# Mutations in an antibody Fv directed at a Brachyspira DUF91 protein

The site on the DUF91 domain-containing protein from Brachyspira posed a mixed chemical problem. Aromatic and aliphatic side chains lay among amides and charges of both signs, so a binder had to cover nonpolar surface while satisfying nearby polar groups. All structures and binding outcomes described here were computed predictions, not measurements.

Target sequence: MFFKSCKLLNLFDNIKKITRQSSYKVDTHDGKHNNQNSNRLEEIMAIEIFNQKSLNILGEVIDYQTPLKNKLEDKAGKIDIISYDKDNKIVYLLELKREDSKETMLRCVLEFFTYSKTLDKDKFLEDFNLPKDTKIKASPLVFFNGSQYKEMVEGDNKFLKQLMDKLDIEPFYITKNSNNNFKYHIIYDCSK

Starting heavy and light variable domains: VH: EVQLVQSGAEVKKPGESLRISCKGSGYYFGGAYYTWVRQMPGKGLEWMGRISPKNSKINYSPSFQGHVTISADKSISTAYLQWSSLKASDTAMYYCARSVTLDPPIFEYWGQGTLVTVSS VL: DIQMTQSPSSLSASVGDRVTITCRASQSVDEFLNWYQQKPGKAPKLLIYAADQLYSGVPSRFSGSGSGTDFTLTISSLQPEDFATYYCQQGKNSLGITFGQGTKVEIK

Folding the sequences together gives this model.
């Protein structure tokens, strides 16, 4: 188990950085459904969370579907949600999973870590007009009582925990309420 | 499978000390906090307090502050509830509960309970 | 100090009945209300979280509703295994968690 974790980490060291030349902050991200053909629930949720403005302890939601590559139509390189905790100077790169997602937490972690390795951090902070000493964290944002949550609480997670600790990845758990101004709420994990 | 196993039933006299335990087992990511809940005979549930084993932070209900001591041993995933001097009014069932969440706390996992009987 | 008051304190019902239990908070708890079932001699069991979210493994005949100060637990068609005591619990103030006094559901 530990040997597999170490081997996976070595593979990440070989990932090439992809330098985005255009601004990471896209002017057309105004909280409207500008992609008329999008049917992905995660993209719809990301827009809804952006319009909500805040994610409790994760701070203000400052962007959604943030591109990592130069071409806008390349959807395989986008960060679902960006939030900024002003008080602690932490910007969160959030990978959102829908309530019925069956994706493993390991896949979520590896996908997000790949994104964080391709990001030009200094350019990103400048493009969003954030302080240069802002800490950047990548975190899965998954539903309480969902498949990824249960994997973390009920499953054999020693290897996964070791990997997440090594990568400095902390999950956040979300609930939703269908009757309210705030549709999505973060349930804070106090393990930190 | 997550389990909370509490120490066995206790029969004590007023003035005696007691420590009961709640051991967590199974696999989970992150920490959790342990909550103690009292249920007096024929009565409802009362939140007593909680501890985060990771940072040893403890919070007591005002009704129980100074009357009990909550502690934990991080290395063995065990929380404790302790009295320095028991009273007959401490006769009750005591449950531990565990949550990964703090705001709001959702108690998914409960121990089987520890019956404490204090009689003269 | 958020007080939780359940109504009724007890009720008698038959298998197949629709059962409604209410919980009122002394001040707003938003959606941070959970429901538990407790059978005699057993630990409580989570049914509903965040006012209206069904916990996994809980039968769909259980449902929750409400926000703010007024909350309802509904059992759409009572089953023999549902005879138990039900508790609401607010989590708005994580340093001052409180339970309702309980509602005992008994066989008629």

Numbering is sequential along each chain. Antibody residues are labelled heavy or light, and unlabelled residues belong to the target. Each variant was compared with its parent, the best design at that point.

## Heavy T101V and light E31L

Heavy Thr101 had rested against Phe144 and Ile187, and light Glu31 against Asn177. Replacing them with valine and leucine was predicted to leave binding essentially unchanged. Both kept their contacts and light Leu31 also reached His185, so extra hydrophobicity seemed to offer little here.

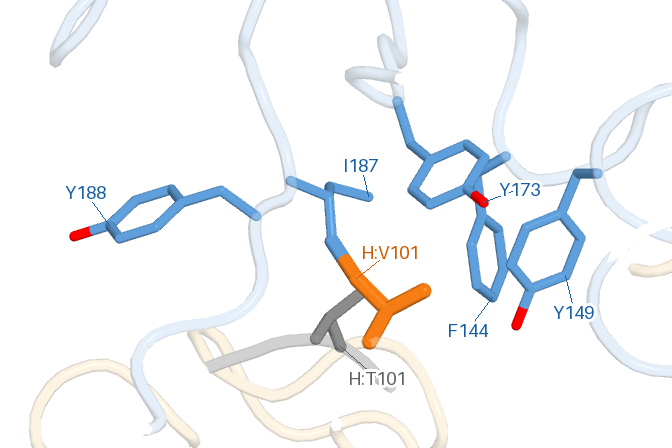
Heavy T101V near Phe144 and Ile187, with the old side chain gray, the new one orange and target residues blue. In every panel, a dashed line is a polar contact in that particular model; the text counts only contacts that most of the models share.

## Heavy Y28D and G30N; light Y49F and S56H

Heavy Tyr28 and Gly30 had only grazed the target, whereas light Tyr49 lay against Phe144 and Asn145, and light Ser56 hydrogen-bonded to Asn145. The mutations were predicted to diminish binding sharply. No reliable pose emerged, although disruption around Asn145 was a plausible cause.

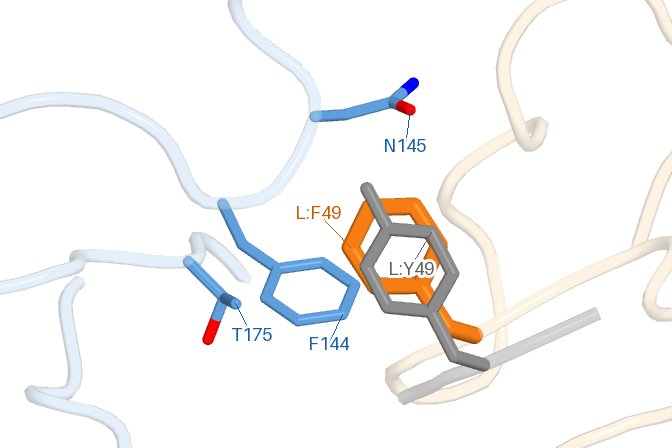
Light Y49F beside Phe144, Asn145 and Thr175.

## Heavy F29V, E108F and Y109A; light Y55D

Heavy Phe29 had contacted Met152, Lys161, Met164 and Pro171. Heavy Glu108 and Tyr109 hydrogen-bonded to Tyr149 and Glu154, respectively, and light Tyr55 touched Asn145. Predicted binding diminished greatly, and the antibody could not be placed with confidence. Lost aromatic packing and lost hydrogen bonds may both have contributed.

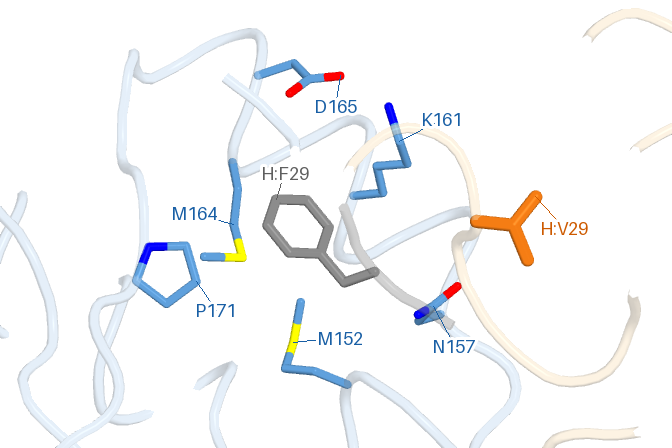
Heavy F29V overlaid on the parent's pose, near Met152, Lys161, Met164 and Pro171.

## Heavy D103N and light Q53R

Heavy Asp103, in CDR-H3, had skimmed Ile186 through Tyr188, while light Gln53, in CDR-L2, hydrogen-bonded to the Lys176 backbone. The pair was predicted to boost binding and was carried forward. Light Arg53 kept that bond and added a salt bridge to Glu99, while heavy Asn103 remained loosely engaged. The new charge pair was a likely explanation, though neither mutation was tested alone.

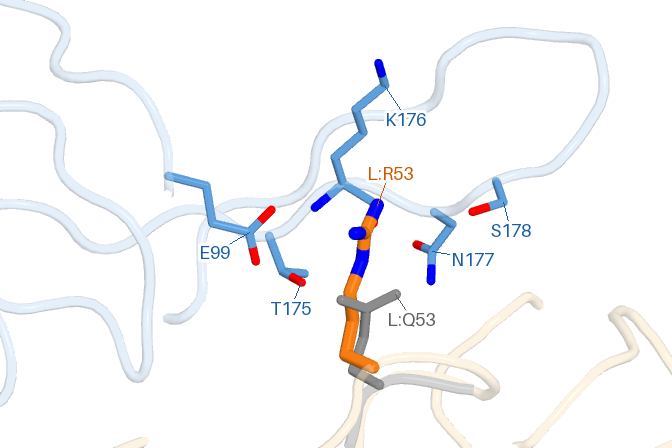
Light Q53R with Glu99 and Lys176.

## Heavy K54H and L102S

Heavy Lys54 had touched Ser191, and heavy Leu102 lay against Cys190 while pairing its backbone with that of Tyr188. This variant was predicted to diminish binding. Heavy His54 reached Cys190 and Ser191, but heavy Ser102 made no stable contact, and heavy Tyr109 lost its packing against Glu154. In this combination, CDR-H3 had apparently loosened its hold.

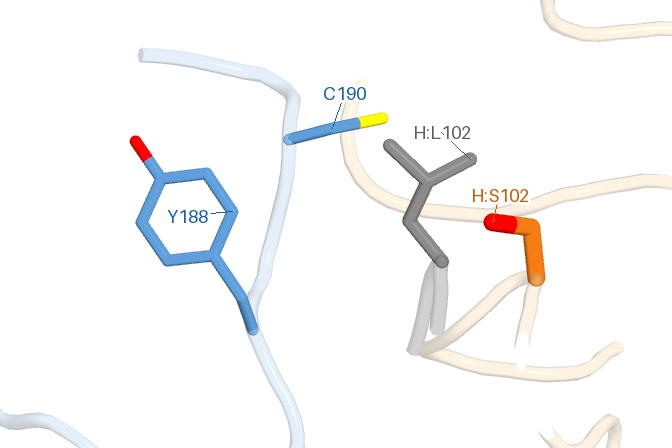
Heavy L102S beside Tyr188 and Cys190.

## Heavy G26P, N103L and Y109W; light A50E

Heavy Tyr109 had hydrogen-bonded to Glu154, while heavy Gly26, heavy Asn103 and light Ala50 made only glancing contacts. Modelled binding diminished steeply. Heavy Trp109 settled against Val153 without the Glu154 bond, and light Glu50 hydrogen-bonded to Thr175 and His185. Those gains may not have repaid the lost bond and the cost of stripping water from a carboxylate.

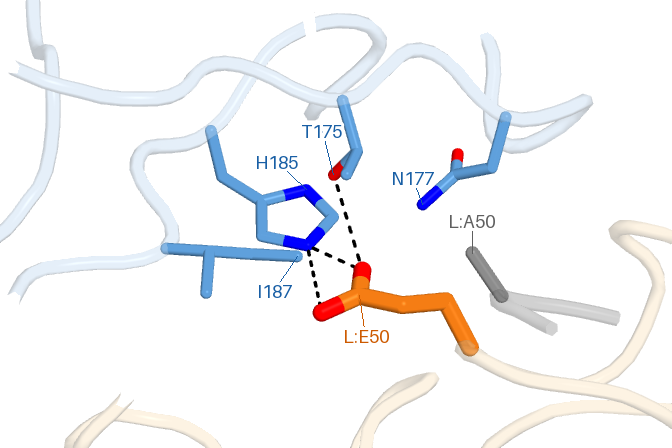
Light A50E near Thr175 and His185.

## Heavy I106W; light R53L, L54T and S56E

Heavy Ile106 had touched Phe144 and Ile187, and light Arg53 engaged Glu99 and Lys176. Light Leu54 brushed Asn145, to which light Ser56 hydrogen-bonded. The set was predicted to diminish binding severely and gave no dependable pose. Leucine could not form the salt bridge, and tryptophan may have crowded Phe144.

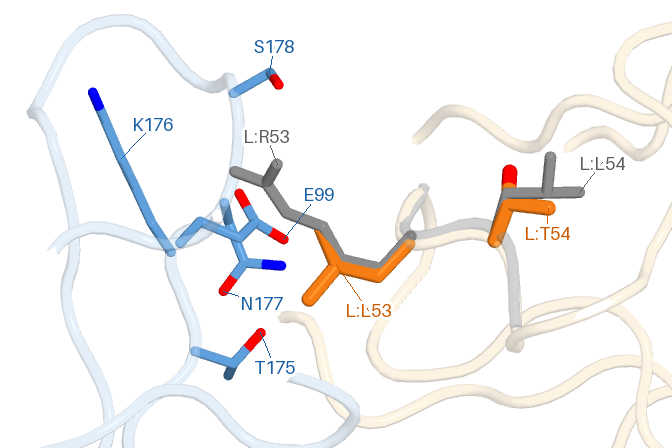
Light R53L and L54T overlaid on the parent's pose, near Glu99 and Lys176.

## Heavy A32L, P53T, T101S and L102S

Heavy Ala32 and Pro53 had lacked stable contacts. Heavy Thr101 touched Phe144 and Ile187, and heavy Leu102 engaged Tyr188 and Cys190. Together the mutations were predicted to boost binding, and this variant became the parent.

Heavy Ser101 lay against Ile187 and Tyr188. Heavy Ser102 kept the backbone pairing with Tyr188 and bonded to the Cys190 backbone, while heavy Asn103 gained its own backbone bond to Tyr188. Because heavy L102S had earlier accompanied a loss of contact, its effect seemed to depend on its neighbours. Adjacent small residues perhaps let the loop align with the target's main chain.

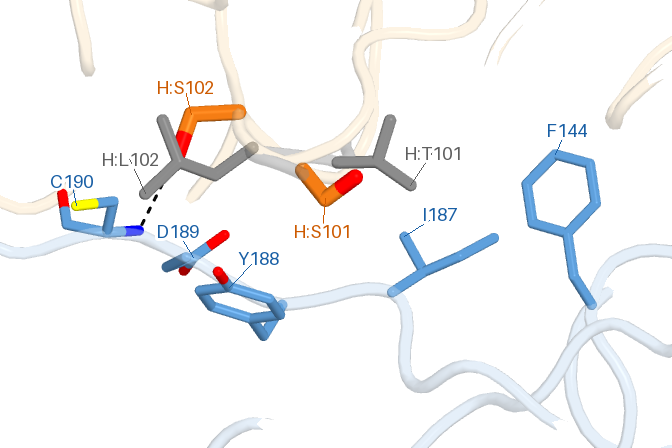
Heavy T101S and L102S along Ile187, Tyr188 and Cys190.

## Heavy Y33H, R98K, S102D and I106P

Heavy Tyr33 had contacted Asp189, heavy Arg98 grazed Val153, heavy Ser102 bonded to Tyr188 and Cys190, and heavy Ile106 touched Phe144. Binding was predicted to diminish greatly, with no trustworthy placement of the antibody. Aspartate near Asp189 may have been repelled, and proline may have distorted CDR-H3.

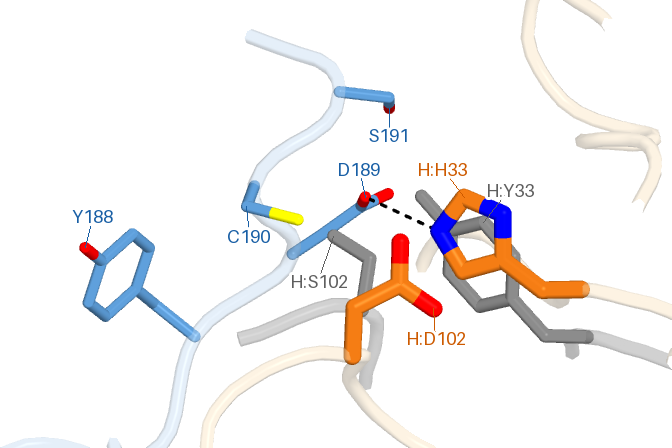
Heavy S102D and Y33H near Tyr188, Asp189 and Cys190.

## Heavy Y28L, I106L and E108D; light R53L

Heavy Tyr28 had brushed Lys161, and heavy Ile106 and Glu108 both touched Phe144. Heavy Glu108 also bonded to Tyr149 and paired with Lys150, as light Arg53 did with Glu99. The mutations sharply diminished predicted binding and left the pose uncertain. Shortening the acid and removing the arginine could have broken both salt bridges.

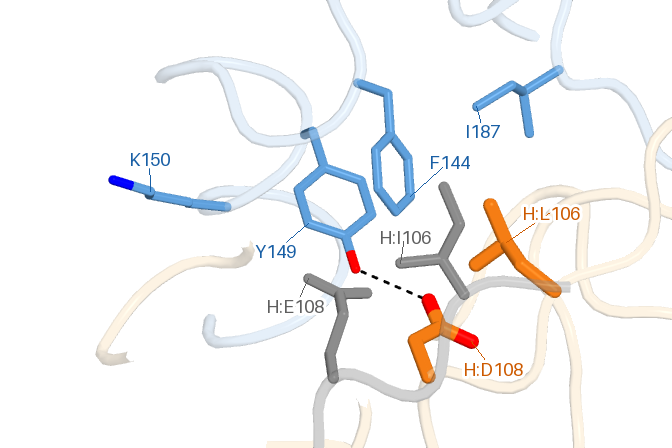
Heavy E108D and I106L with Phe144, Tyr149 and Lys150.

## Heavy Y27E; light F32G, Y49K and Y55N

Heavy Tyr27 had been peripheral, but light Phe32 covered His185, light Tyr49 spanned Phe144, Asn145 and Thr175, and light Tyr55 engaged Asn145 and Lys150. Removing these rings was predicted to diminish binding severely. No convincing complex formed, probably because much of the light chain's packing surface was gone.

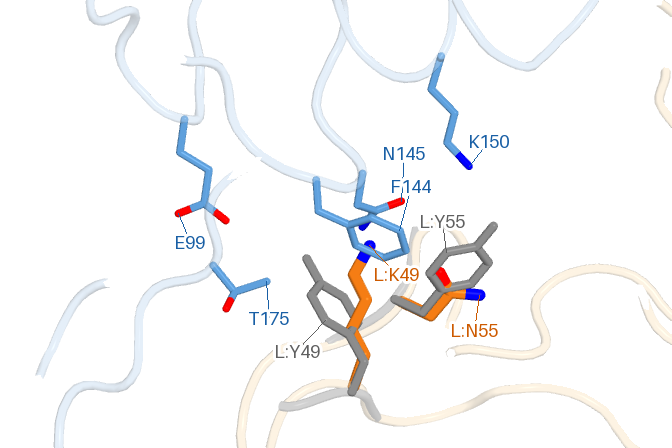
Light Y49K and Y55N overlaid on the parent's pose, near Phe144, Asn145 and Lys150.

## Heavy Y34F and K54H

Heavy Tyr34 had made no lasting contact, while heavy Lys54 now formed a salt bridge with Asp189. Predicted binding stayed about level, and the parent was retained. Heavy His54 merely brushed Ser191, and heavy Ser102 gained a bond to the Tyr188 backbone. The salt bridge appeared dispensable, or its loss was offset.

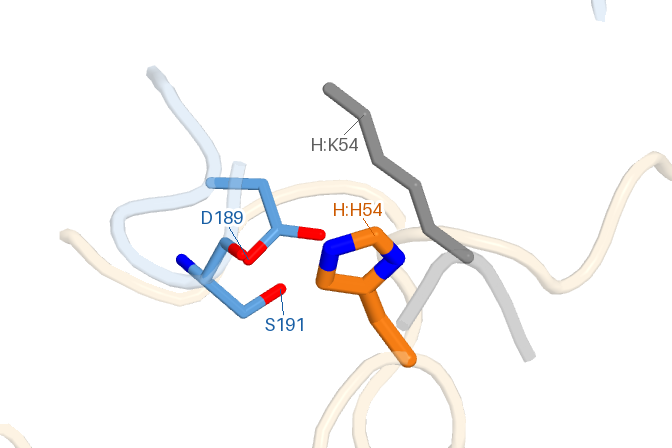
Heavy K54H beside Asp189 and Ser191.

## Light E31R, Y49E, D52R and S56K

Light Glu31 had touched Asn177, and light Tyr49, Asp52 and Ser56 hydrogen-bonded to the Phe144 backbone, Ser178 and Asn145, respectively. These charge changes were predicted to diminish binding greatly. Without a reliable pose the cause remained open, though a carboxylate seemed a poor substitute for the ring against Phe144.

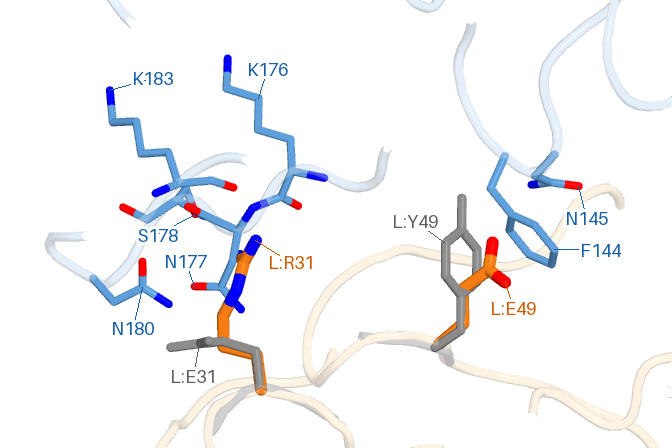
Light Y49E and E31R overlaid on the parent's pose, near Phe144, Asn145 and Asn177.

## Heavy K54R and N59Q

In CDR-H2, heavy Lys54 had paired with Asp189, and heavy Asn59 had no steady partner. These conservative mutations had little predicted effect and were not kept. Heavy Arg54 preserved the salt bridge but also lay against Lys192, where repulsion may have cancelled the added packing.

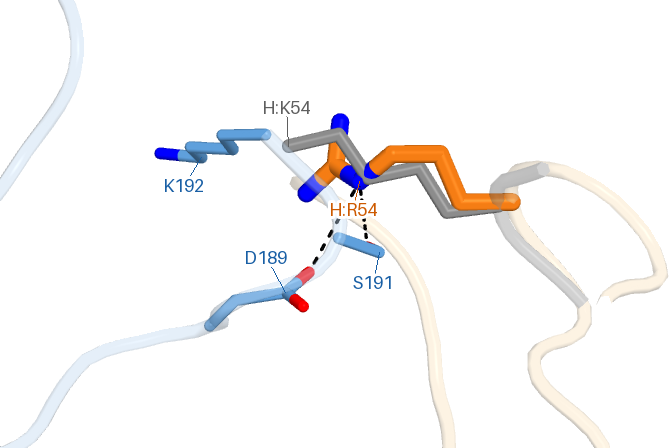
Heavy K54R with Asp189, Ser191 and Lys192.

## Light E31T, Y49F, A50P and S56T

Light Glu31 had touched Asn177, light Tyr49 bonded to the Phe144 backbone, light Ala50 lacked stable contact, and light Ser56 bonded to Asn145. The variant was predicted to diminish binding. Both threonines preserved the old contacts and light Pro50 reached Thr175, but light Phe49 lost the backbone bond and shifted from Asn145 and Thr175 to Ile187. Light Phe32 also left His185. Either the missing hydroxyl or the rigid proline could have been responsible.

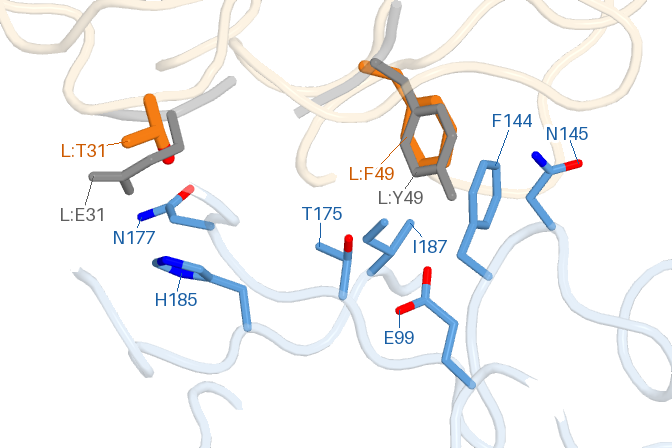
Light Y49F and E31T near Phe144, Thr175, Asn177 and Ile187.

## Heavy K54H and P104F; light S56T and L95G

Heavy Lys54 had paired with Asp189, heavy Pro104 touched Ile187, light Ser56 bonded to Asn145, and light Leu95 had no persistent contact. The combination was predicted to boost binding and was adopted.

Heavy His54 met Ser191, heavy Phe104 lay against Ile187, and light Thr56 kept the Asn145 bond. Heavy Asn103 gained bonds to the Ile186 and Tyr188 backbones, and light Asp52 to Asn177, although heavy Ser102 lost its Cys190 bond. Replacing the proline may have let CDR-H3 settle along the strand, but that mutation was not isolated.

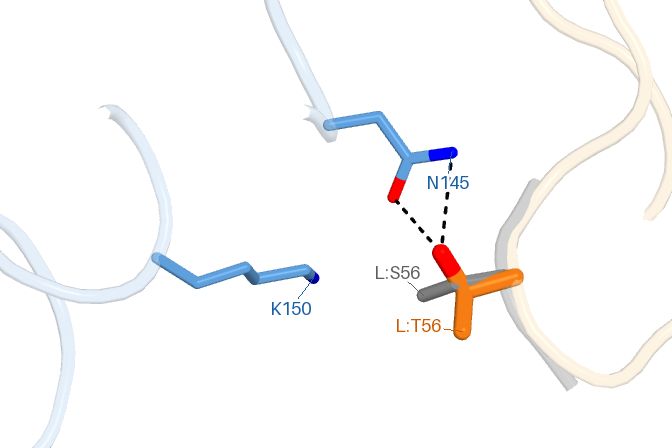
Light S56T beside Asn145 and Lys150.

## Heavy R98V, N103G, F104S and E108N

Heavy Arg98 had grazed Val153, heavy Asn103 and Phe104 held Ile186 through Tyr188, and heavy Glu108 engaged Phe144, Tyr149 and Lys150. Computed binding diminished drastically, and no credible pose was found. CDR-H3 had probably lost its grip on both strand and helix.

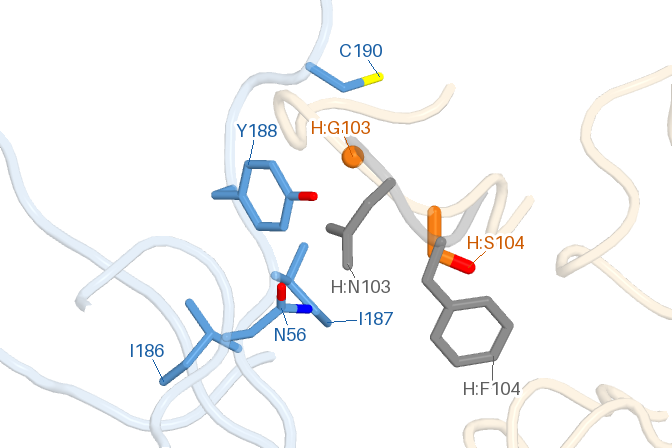
Heavy N103G and F104S overlaid on the parent's pose, near Ile186, Ile187 and Tyr188.

## Accumulated mutations and site preferences

The best design carried heavy A32L, P53T, K54H, T101S, L102S, D103N and P104F with light Q53R, S56T and L95G. Together these were predicted to boost binding greatly over the starting design, with a confidently modelled interface.

Final sequence: VH: EVQLVQSGAEVKKPGESLRISCKGSGYYFGGLYYTWVRQMPGKGLEWMGRISTHNSKINYSPSFQGHVTISADKSISTAYLQWSSLKASDTAMYYCARSVSSNFPIFEYWGQGTLVTVSS VL: DIQMTQSPSSLSASVGDRVTITCRASQSVDEFLNWYQQKPGKAPKLLIYAADRLYTGVPSRFSGSGSGTDFTLTISSLQPEDFATYYCQQGKNSGGITFGQGTKVEIK

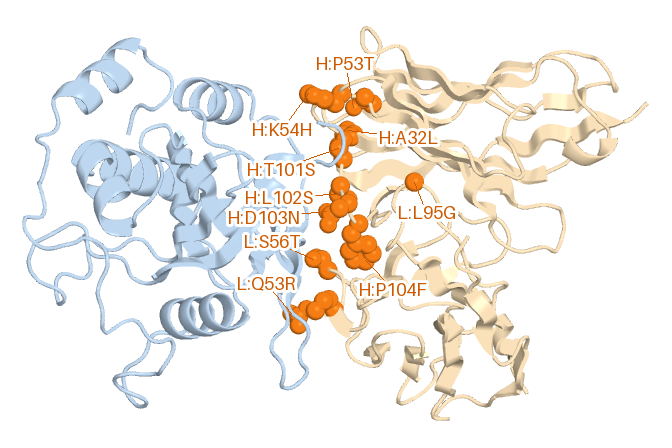
The final complex, with the target pale blue, the antibody pale orange and side chains that differ from the start as orange spheres.

The predictions favored a CDR-H3 that hydrogen-bonded to the target backbone from Ile186 to Tyr188, with serines at heavy 101 and 102, an amide at heavy 103 and a nonpolar ring at heavy 104. They also favored covering Phe144 with heavy Ile106 and light Tyr49, and His185 with light Phe32. Long, complementary charges flanked this packing, with heavy Glu108 facing Tyr149 and Lys150 and light Arg53 facing Glu99. Hydroxyl groups suited the remaining polar partners: tyrosine at heavy 109 for Glu154, tyrosine at light 55 for Lys150, and serine or threonine at light 56 for Asn145. Heavy 54 and light 31 appeared more tolerant.

Because mutations always came in groups, these individual preferences remained inferences. On that basis, the predictions favored designs that avoided removing the light chain's contacting rings, shortening or neutralizing heavy Glu108 and light Arg53, charging light 49 or 56, or placing tryptophan or proline at heavy 106.